Client: My target is the DUF370 domain-containing protein from Oenococcus oeni: MFDVIKSLLKTNDHVVINFSDSSSREIKKIERYPKNLDILVGTDTANFLIYFSTDKIVTVIPDAHTTHINPLNI

Here is the starting nanobody, numbered sequentially: QVQLVESGGGLVQPGGSLRLSCAASGFTLSDYSTGWFRQDPGKEREFVAALSGDGSILAYADSVKGRFTISRDNAKNTLYLQMNNPKPEDTAVYYCARAGVRSLAVSAAEFAYWGQGTQVTVSS

A model of the two together, with the target as the first chain:
């Protein structure tokens, strides 16, 4: 999951991550937590740092509003 | 019936530490998103940190990264903010707050209940 999100952020300004608690965040940067690789740290578009386990991710949706190309070609 | 009572504020020197507590009554902490905000005089409340109701998702303002830690003790129904390496910029009234929902909340508008606040002053 981490590598998928990283790849999407190369071509999108952010992704929308929907979590198992029904919340969602617009994430523009993603990192692994150094002490536990199962924990991710997302920087959202408001610059808040969001800490979550990868098993809490329900969906990752690329930003369809891109200035270059439609990354899903739809 | 819902009450949030902050304590543990006071004067702290830069580089020291302080732990804020928020005793909750009238609800169970794990049923709602809860968090900490702070306010300077004449300014709007600023987000500091929050937990989702099930505790699985945490959020922090970038300004407190690596220095502040949110946690809770469900048995005591108490939320905490551990403030390490505080800076003069951290001087504010700190508020504990509860959202209307279980899912992670970070905007002040999502928070329905507020404590009275506890003053934290970081001196030189």
């Amino acid at each position: 999951m981490f590598d998928v999100i990283k790849s999407l952020l190369k071509t999108n300004d952010h992704v929308v991550i929907n979590f198992s608690d029904s919340s969602s965040r617009e994430i523009k940067k993603i990192e692994r937590y150094p002490k536990n690789l199962d924990i991710l740290v997302g920087t959202d578009t408001a610059n808040f740092l969001i800490y979550f386990s990868t098993d809490k991710i329900v969906t990752v949706i690329p930003d369809a509003h891109t200035t270059h190309i439609n990354p899903l070609n739809i | 019936q819902v009450q949030l009572v902050e304590s543990g504020g006071g004067l702290v020197q830069p580089g020291g530490s302080l732990r804020l507590s928020c005793a909750a009554s009238g609800f169970t902490l794990s049923d709602y998103s809860t968090g900490w905000f702070r306010q300077d005089p004449g300014k709007e409340r600023e987000f500091v940190a929050a937990l989702s109701g099930d505790g699985s998702i945490l959020a922090y303002a970038d300004s407190v990264k690596g220095r502040f830690t949110i946690s809770r003790d469900n048995a005591k129904n108490t939320l905490y903010l551990q403030m390490n390496n505080p800076k003069p910029e951290d001087t504010a009234v700190y508020y504990c707050a509860r959202a209307g929902v279980r899912s992670l909340a970070v905007s002040a508008a999502e928070f329905a209940y507020w404590g009275q606040g506890t003053q934290v002053t970081v001196s030189s």

Consultant: Every structure and outcome we discuss is a computed prediction, with no laboratory measurement behind it.

Client: What does L58→P in the nanobody's CDR2 do?

Consultant: Predicted affinity falls sharply. L58 forms a backbone-to-backbone hydrogen bond with Y51, on a target strand, and the mutant has no reliable pose. Proline lacks an amide hydrogen and constrains the chain, so it probably disrupts that pairing.

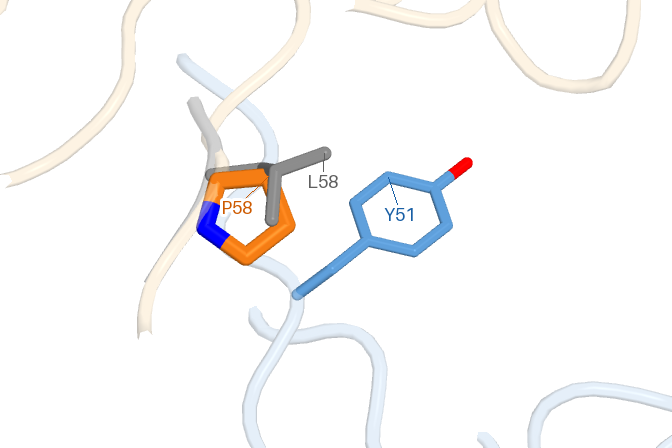
L58→P beside target Y51, with the old side chain gray, the new one orange and target residues blue. In every panel, a dashed line is a polar contact in that particular model; the text goes by what most predictions agree on, which may be fewer bonds.

Client: And next door, I57→L?

Consultant: Predicted affinity is essentially unchanged. Isoleucine rests against the target's F19; leucine keeps that contact and also reaches D21 and F52, while nanobody L104 meets target I50. The additional contacts bring no clear benefit, so the starting design remains the current lead.

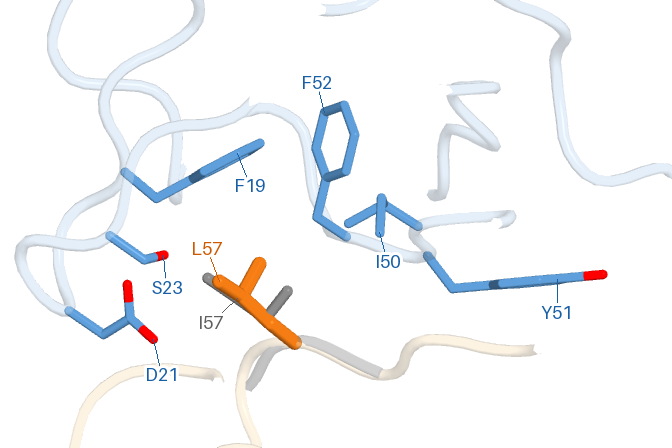
I57→L among target residues including F19, D21 and F52.

Client: What about a charge there, I57→R?

Consultant: That mutant is predicted to bind far worse, and its placement becomes uncertain. A long, charged side chain is probably a poor substitute for a hydrocarbon against the target's F19 ring.

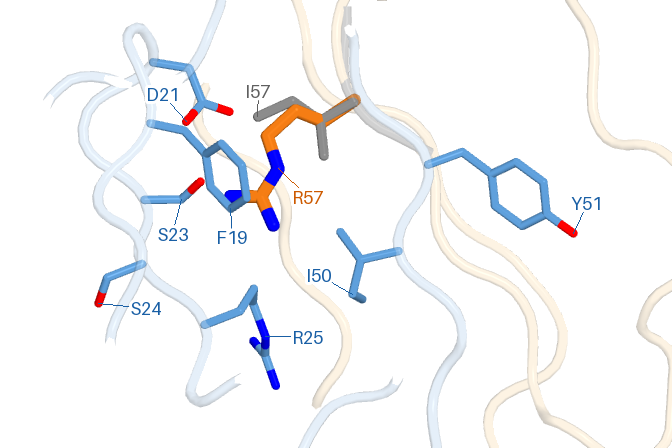
I57→R overlaid on the lead's pose, near target F19, D21 and R25.

Client: How does I57→T compare with the current lead?

Consultant: Predicted affinity drops steeply, again with no dependable pose. Threonine branches like isoleucine but is smaller and polar. Together, these mutants suggest that target F19 needs a sizeable hydrophobic partner.

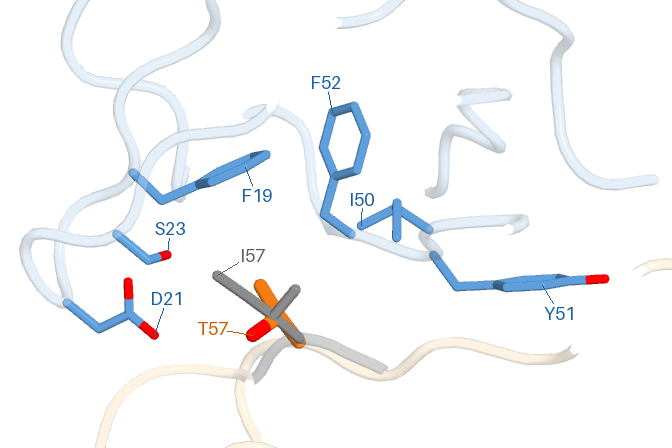
I57→T near target F19, I50 and F52.

Client: What happens with V106→W in CDR3?

Consultant: It is predicted to diminish binding greatly. Valine lies against the target's F48, whereas tryptophan yields no convincing arrangement. The large indole may simply not fit.

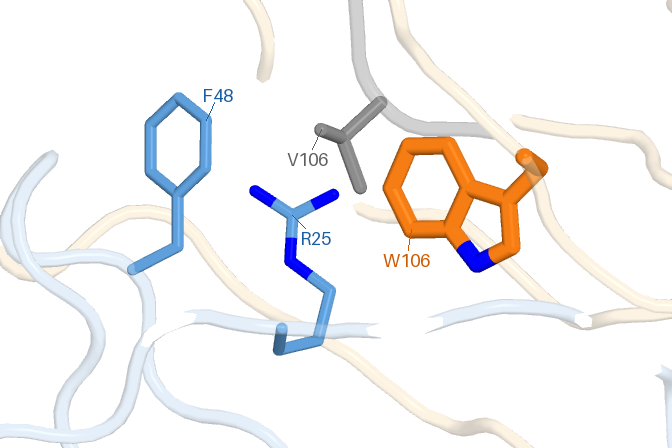
V106→W overlaid on the lead's pose, beside target R25 and F48.

Client: And L58→W + A109→E?

Consultant: The pair is predicted to boost binding and becomes the current lead. W58 retains the backbone bond to target Y51 and adds side-chain packing on Y51 and I39. Nanobody I57 now touches target D21, and A59 touches I50. Position 109, in CDR3, has no consistent contact before or after. Tryptophan covering more hydrophobic surface is a plausible explanation, but the two mutations are not separated.

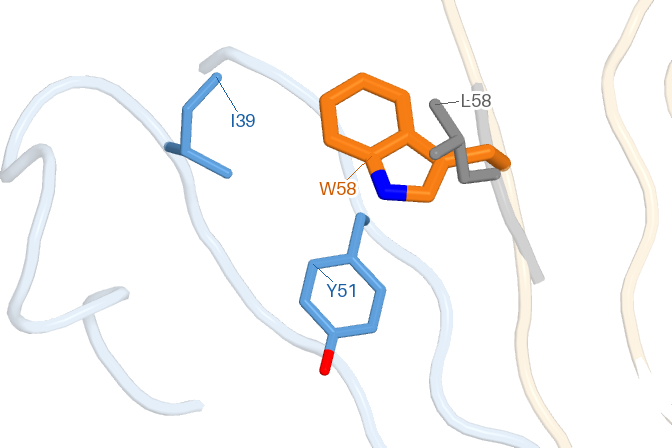
L58→W with target I39 and Y51.

Client: What does S103→Q do in CDR3?

Consultant: Predicted affinity holds about level, so we keep S103. Serine sits against target D21 and S23. Glutamine still touches S23 and hydrogen-bonds to the D21 backbone, but nanobody I57 loses its D21 contact and L104 its bond to that residue. The gain and losses may cancel.

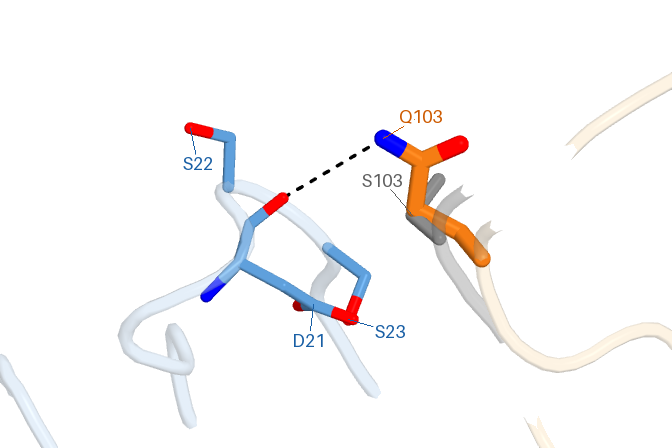
S103→Q beside target D21, S22 and S23.

Client: And its neighbor, L104→R?

Consultant: This mutant is predicted to bind much worse. L104 bonds through its backbone to target D21, and with arginine no trustworthy pose emerges. Arginine could in principle make the same bond, so I suspect the site tolerates its side chain poorly, despite the acidic D21 nearby.

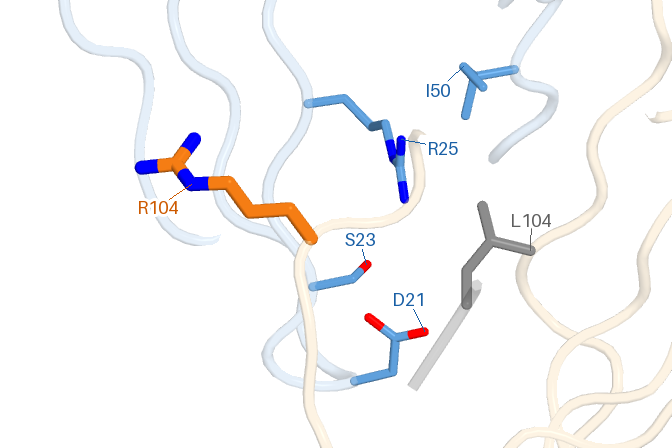
L104→R overlaid on the lead's pose, near target D21, R25 and I50.

Client: How about S103→D?

Consultant: There is a large fall in predicted affinity. Aspartate touches target S22 and S23, but puts a negative charge near D21, where serine was neutral. Nanobody D54 also ends up near D21, and I57 loses contact with it. Repulsion among these acidic groups is the likely cause.

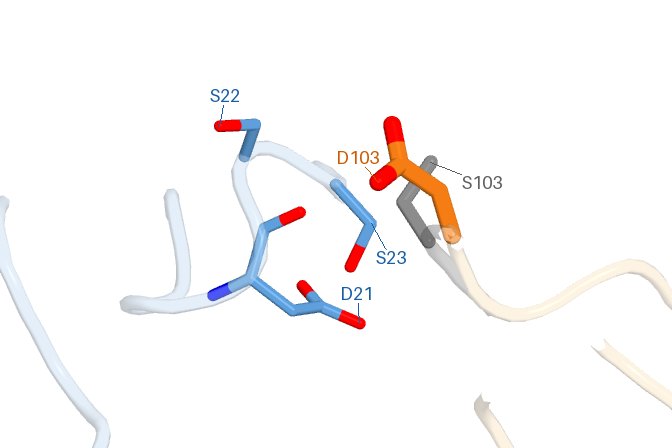
S103→D next to target D21, S22 and S23.

Client: Back in CDR2, what about S52→K?

Consultant: Predicted affinity falls a long way. The nanobody's serine only grazes target D21, and the lysine mutant cannot be placed with confidence. Although lysine could pair with aspartate, there may be too little room for it.

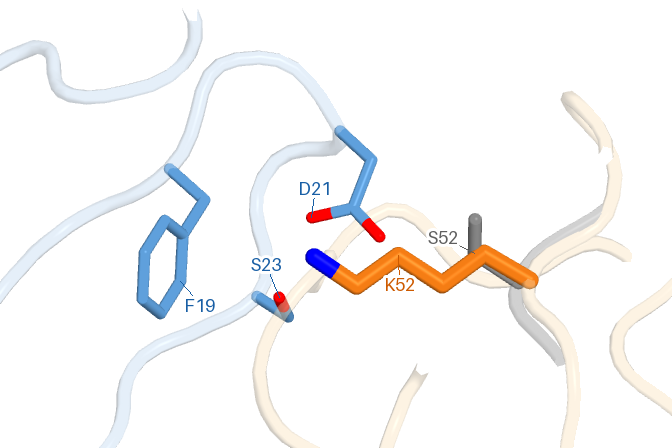
S52→K overlaid on the lead's pose, near target F19, D21 and S23.

Client: What is the outcome of V106→H?

Consultant: It is predicted to bind far worse. Histidine keeps valine's contact with target F48 and adds packing and a hydrogen bond with R25, so the contacts alone do not explain the result. Taken with tryptophan, it suggests that a compact aliphatic side chain suits this spot better than a ring.

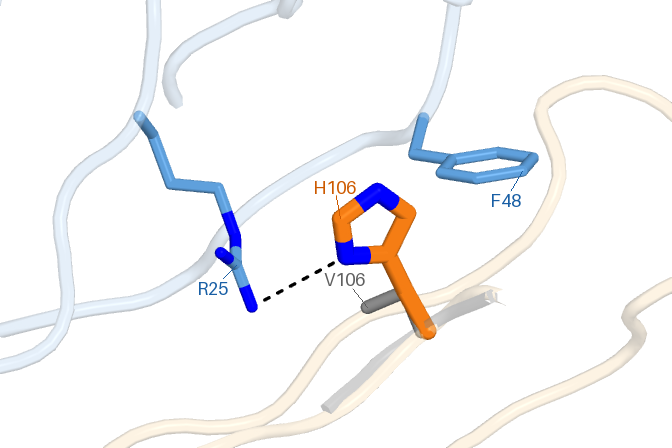
V106→H with target R25 and F48.

Client: And S56→E in CDR2?

Consultant: Predicted affinity rises, making this the current lead. The nanobody's serine simply rests against K56, on a target helix. Glutamate preserves that contact and adds a salt bridge, and the complementary charge probably accounts for the gain.

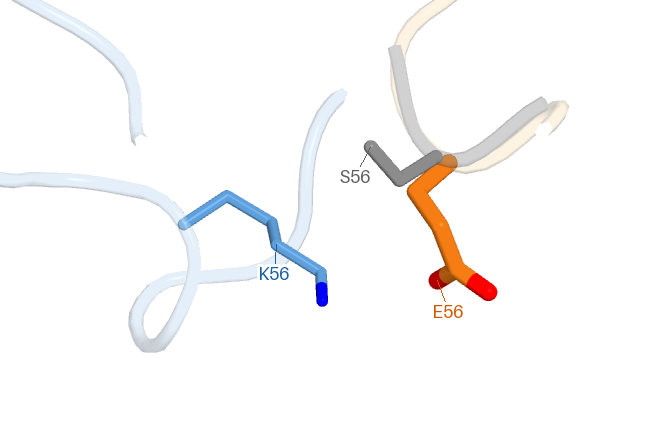
S56→E beside target K56.

Client: What does W58→L + A59→G do?

Consultant: Together they are predicted to diminish binding severely, leaving no reliable pose. The changes remove the indole that covers target I39 and Y51 and the methyl group that meets I50. The starting design has a defined pose with L58, which casts suspicion on glycine loosening the paired backbone, but A59→G is not examined alone.

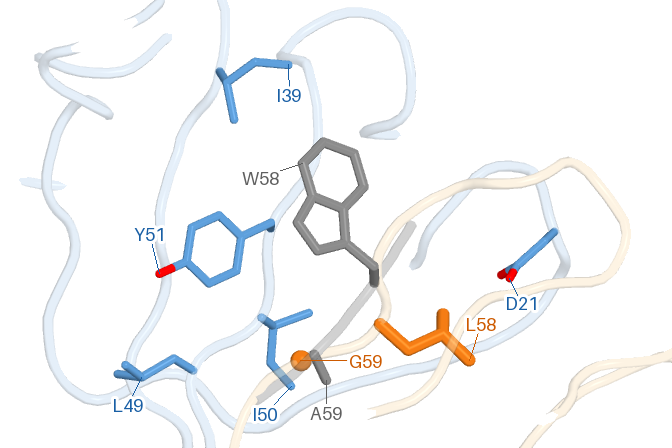
W58→L + A59→G overlaid on the lead's pose, near target I39, I50 and Y51.

Client: How does S103→Y fare?

Consultant: Much worse binding is predicted. Tyrosine touches target D21 and S23 just as serine does, while nanobody I57 loses a contact it has with target F52 in the current lead. The ring may shift the neighboring packing, though the contacts say little about why the drop is so large.

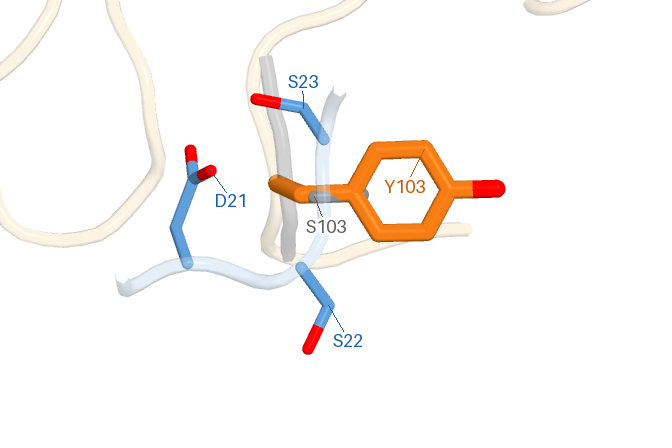
S103→Y near target D21, S22 and S23.

Client: And V101→T in CDR3?

Consultant: The mutant is predicted to bind better and takes over as the current lead. Neither valine nor threonine has a lasting contact with the target. Elsewhere, nanobody S103 gains a hydrogen bond to the backbone of target D21, and I57 reaches target K56. The effect seems indirect, perhaps through a change in how the loop sits.

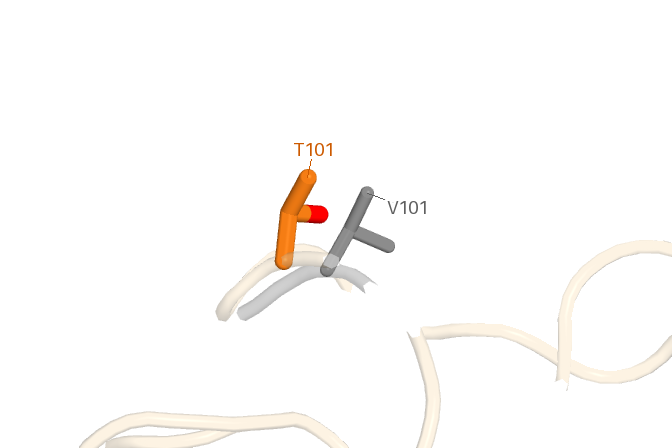
V101→T, with no target residue close enough to be drawn.

Client: What about R102→L + S103→L?

Consultant: Predicted affinity drops heavily. Position 102 only brushes target D21 either way. L103 still touches D21 and S23 but lacks serine's hydrogen bond. Nanobody L104 gains a backbone bond to target R25 and packing on I50, while I57 loses D21, F52 and K56. Removing polar groups beside an aspartate may be costly, but neither mutation can be blamed individually.

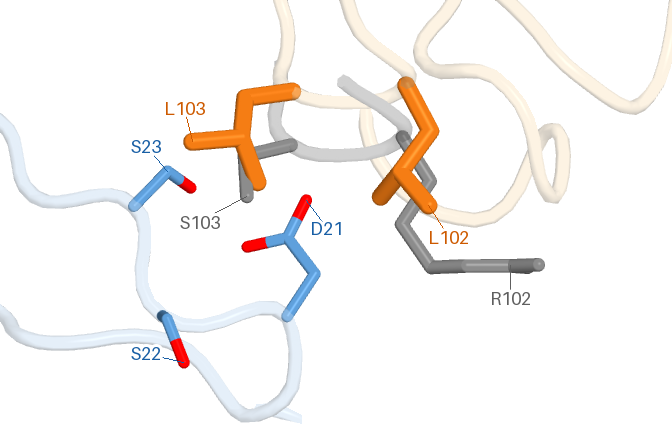
R102→L + S103→L near target D21, S22 and S23.

Client: What happens with E56→Y?

Consultant: It is predicted to bind worse. Tyrosine still lies against target K56, but the salt bridge disappears, as does nanobody I57's contact with that lysine. Since glutamate outperforms both serine and tyrosine, charge appears to matter more here than contact alone.

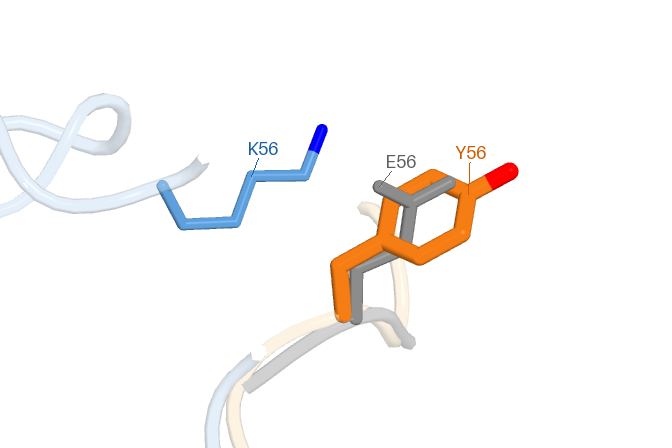
E56→Y beside target K56.

Client: And L104→D?

Consultant: Predicted affinity falls drastically, with no credible pose. Aspartate would put a negative charge near target D21, to which L104's backbone bonds. Because arginine also fares badly, losing leucine's hydrophobic side chain may be the shared problem.

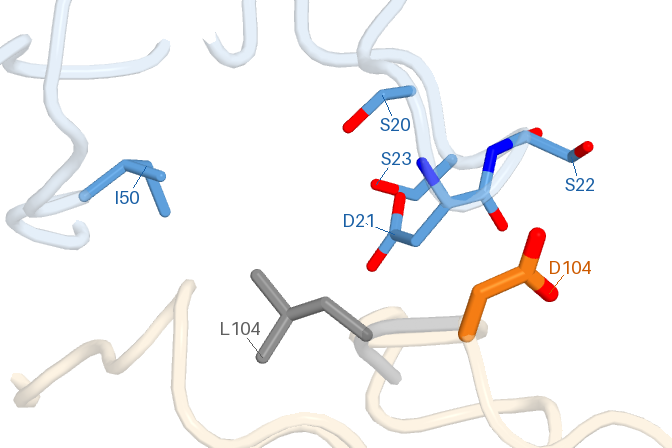
L104→D overlaid on the lead's pose, near target D21, S23 and I50.

Client: Which design comes out best overall?

Consultant: The one carrying S56→E + L58→W + V101→T + A109→E. It is predicted to bind far better than the starting nanobody, with a confidently modelled interface: QVQLVESGGGLVQPGGSLRLSCAASGFTLSDYSTGWFRQDPGKEREFVAALSGDGEIWAYADSVKGRFTISRDNAKNTLYLQMNNPKPEDTAVYYCARAGTRSLAVSAEEFAYWGQGTQVTVSS

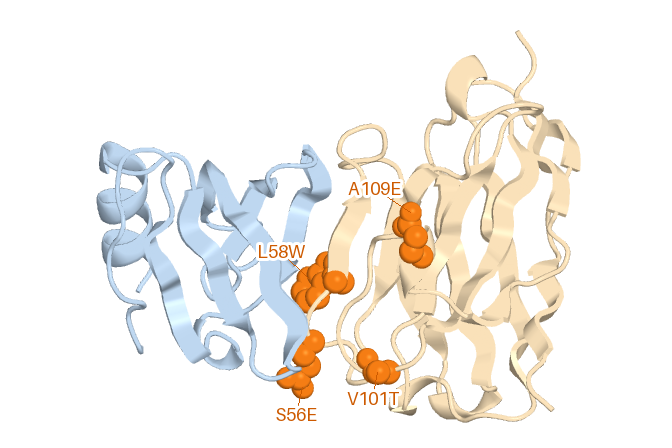
The whole final complex, with the target pale blue, the nanobody pale orange and side chains that differ from the start as orange spheres.

Client: So what does this target want from a binder?

Consultant: The predictions favor backbone pairing with a target strand, through nanobody W58 to Y51 and framework Y60 to L49, surrounded by hydrophobic packing. That means isoleucine or leucine at 57 against target F19, and compact V106 joining framework F47 against target F48. The best design also has W58 over target I39 and Y51, A59 on I50, and framework K65 on L49.

At the polar sites, they favor glutamate at 56 opposite target K56, and serine or glutamine at 103 bonding to the backbone of target D21. Leucine is preferred at 104, as is threonine over valine at 101, away from direct contact.

They argue against proline at 58, arginine or threonine at 57, lysine at 52, aspartate or tyrosine at 103, either charge at 104, rings at 106 and, less certainly, glycine at 59. Extra contacts alone do not guarantee higher predicted affinity.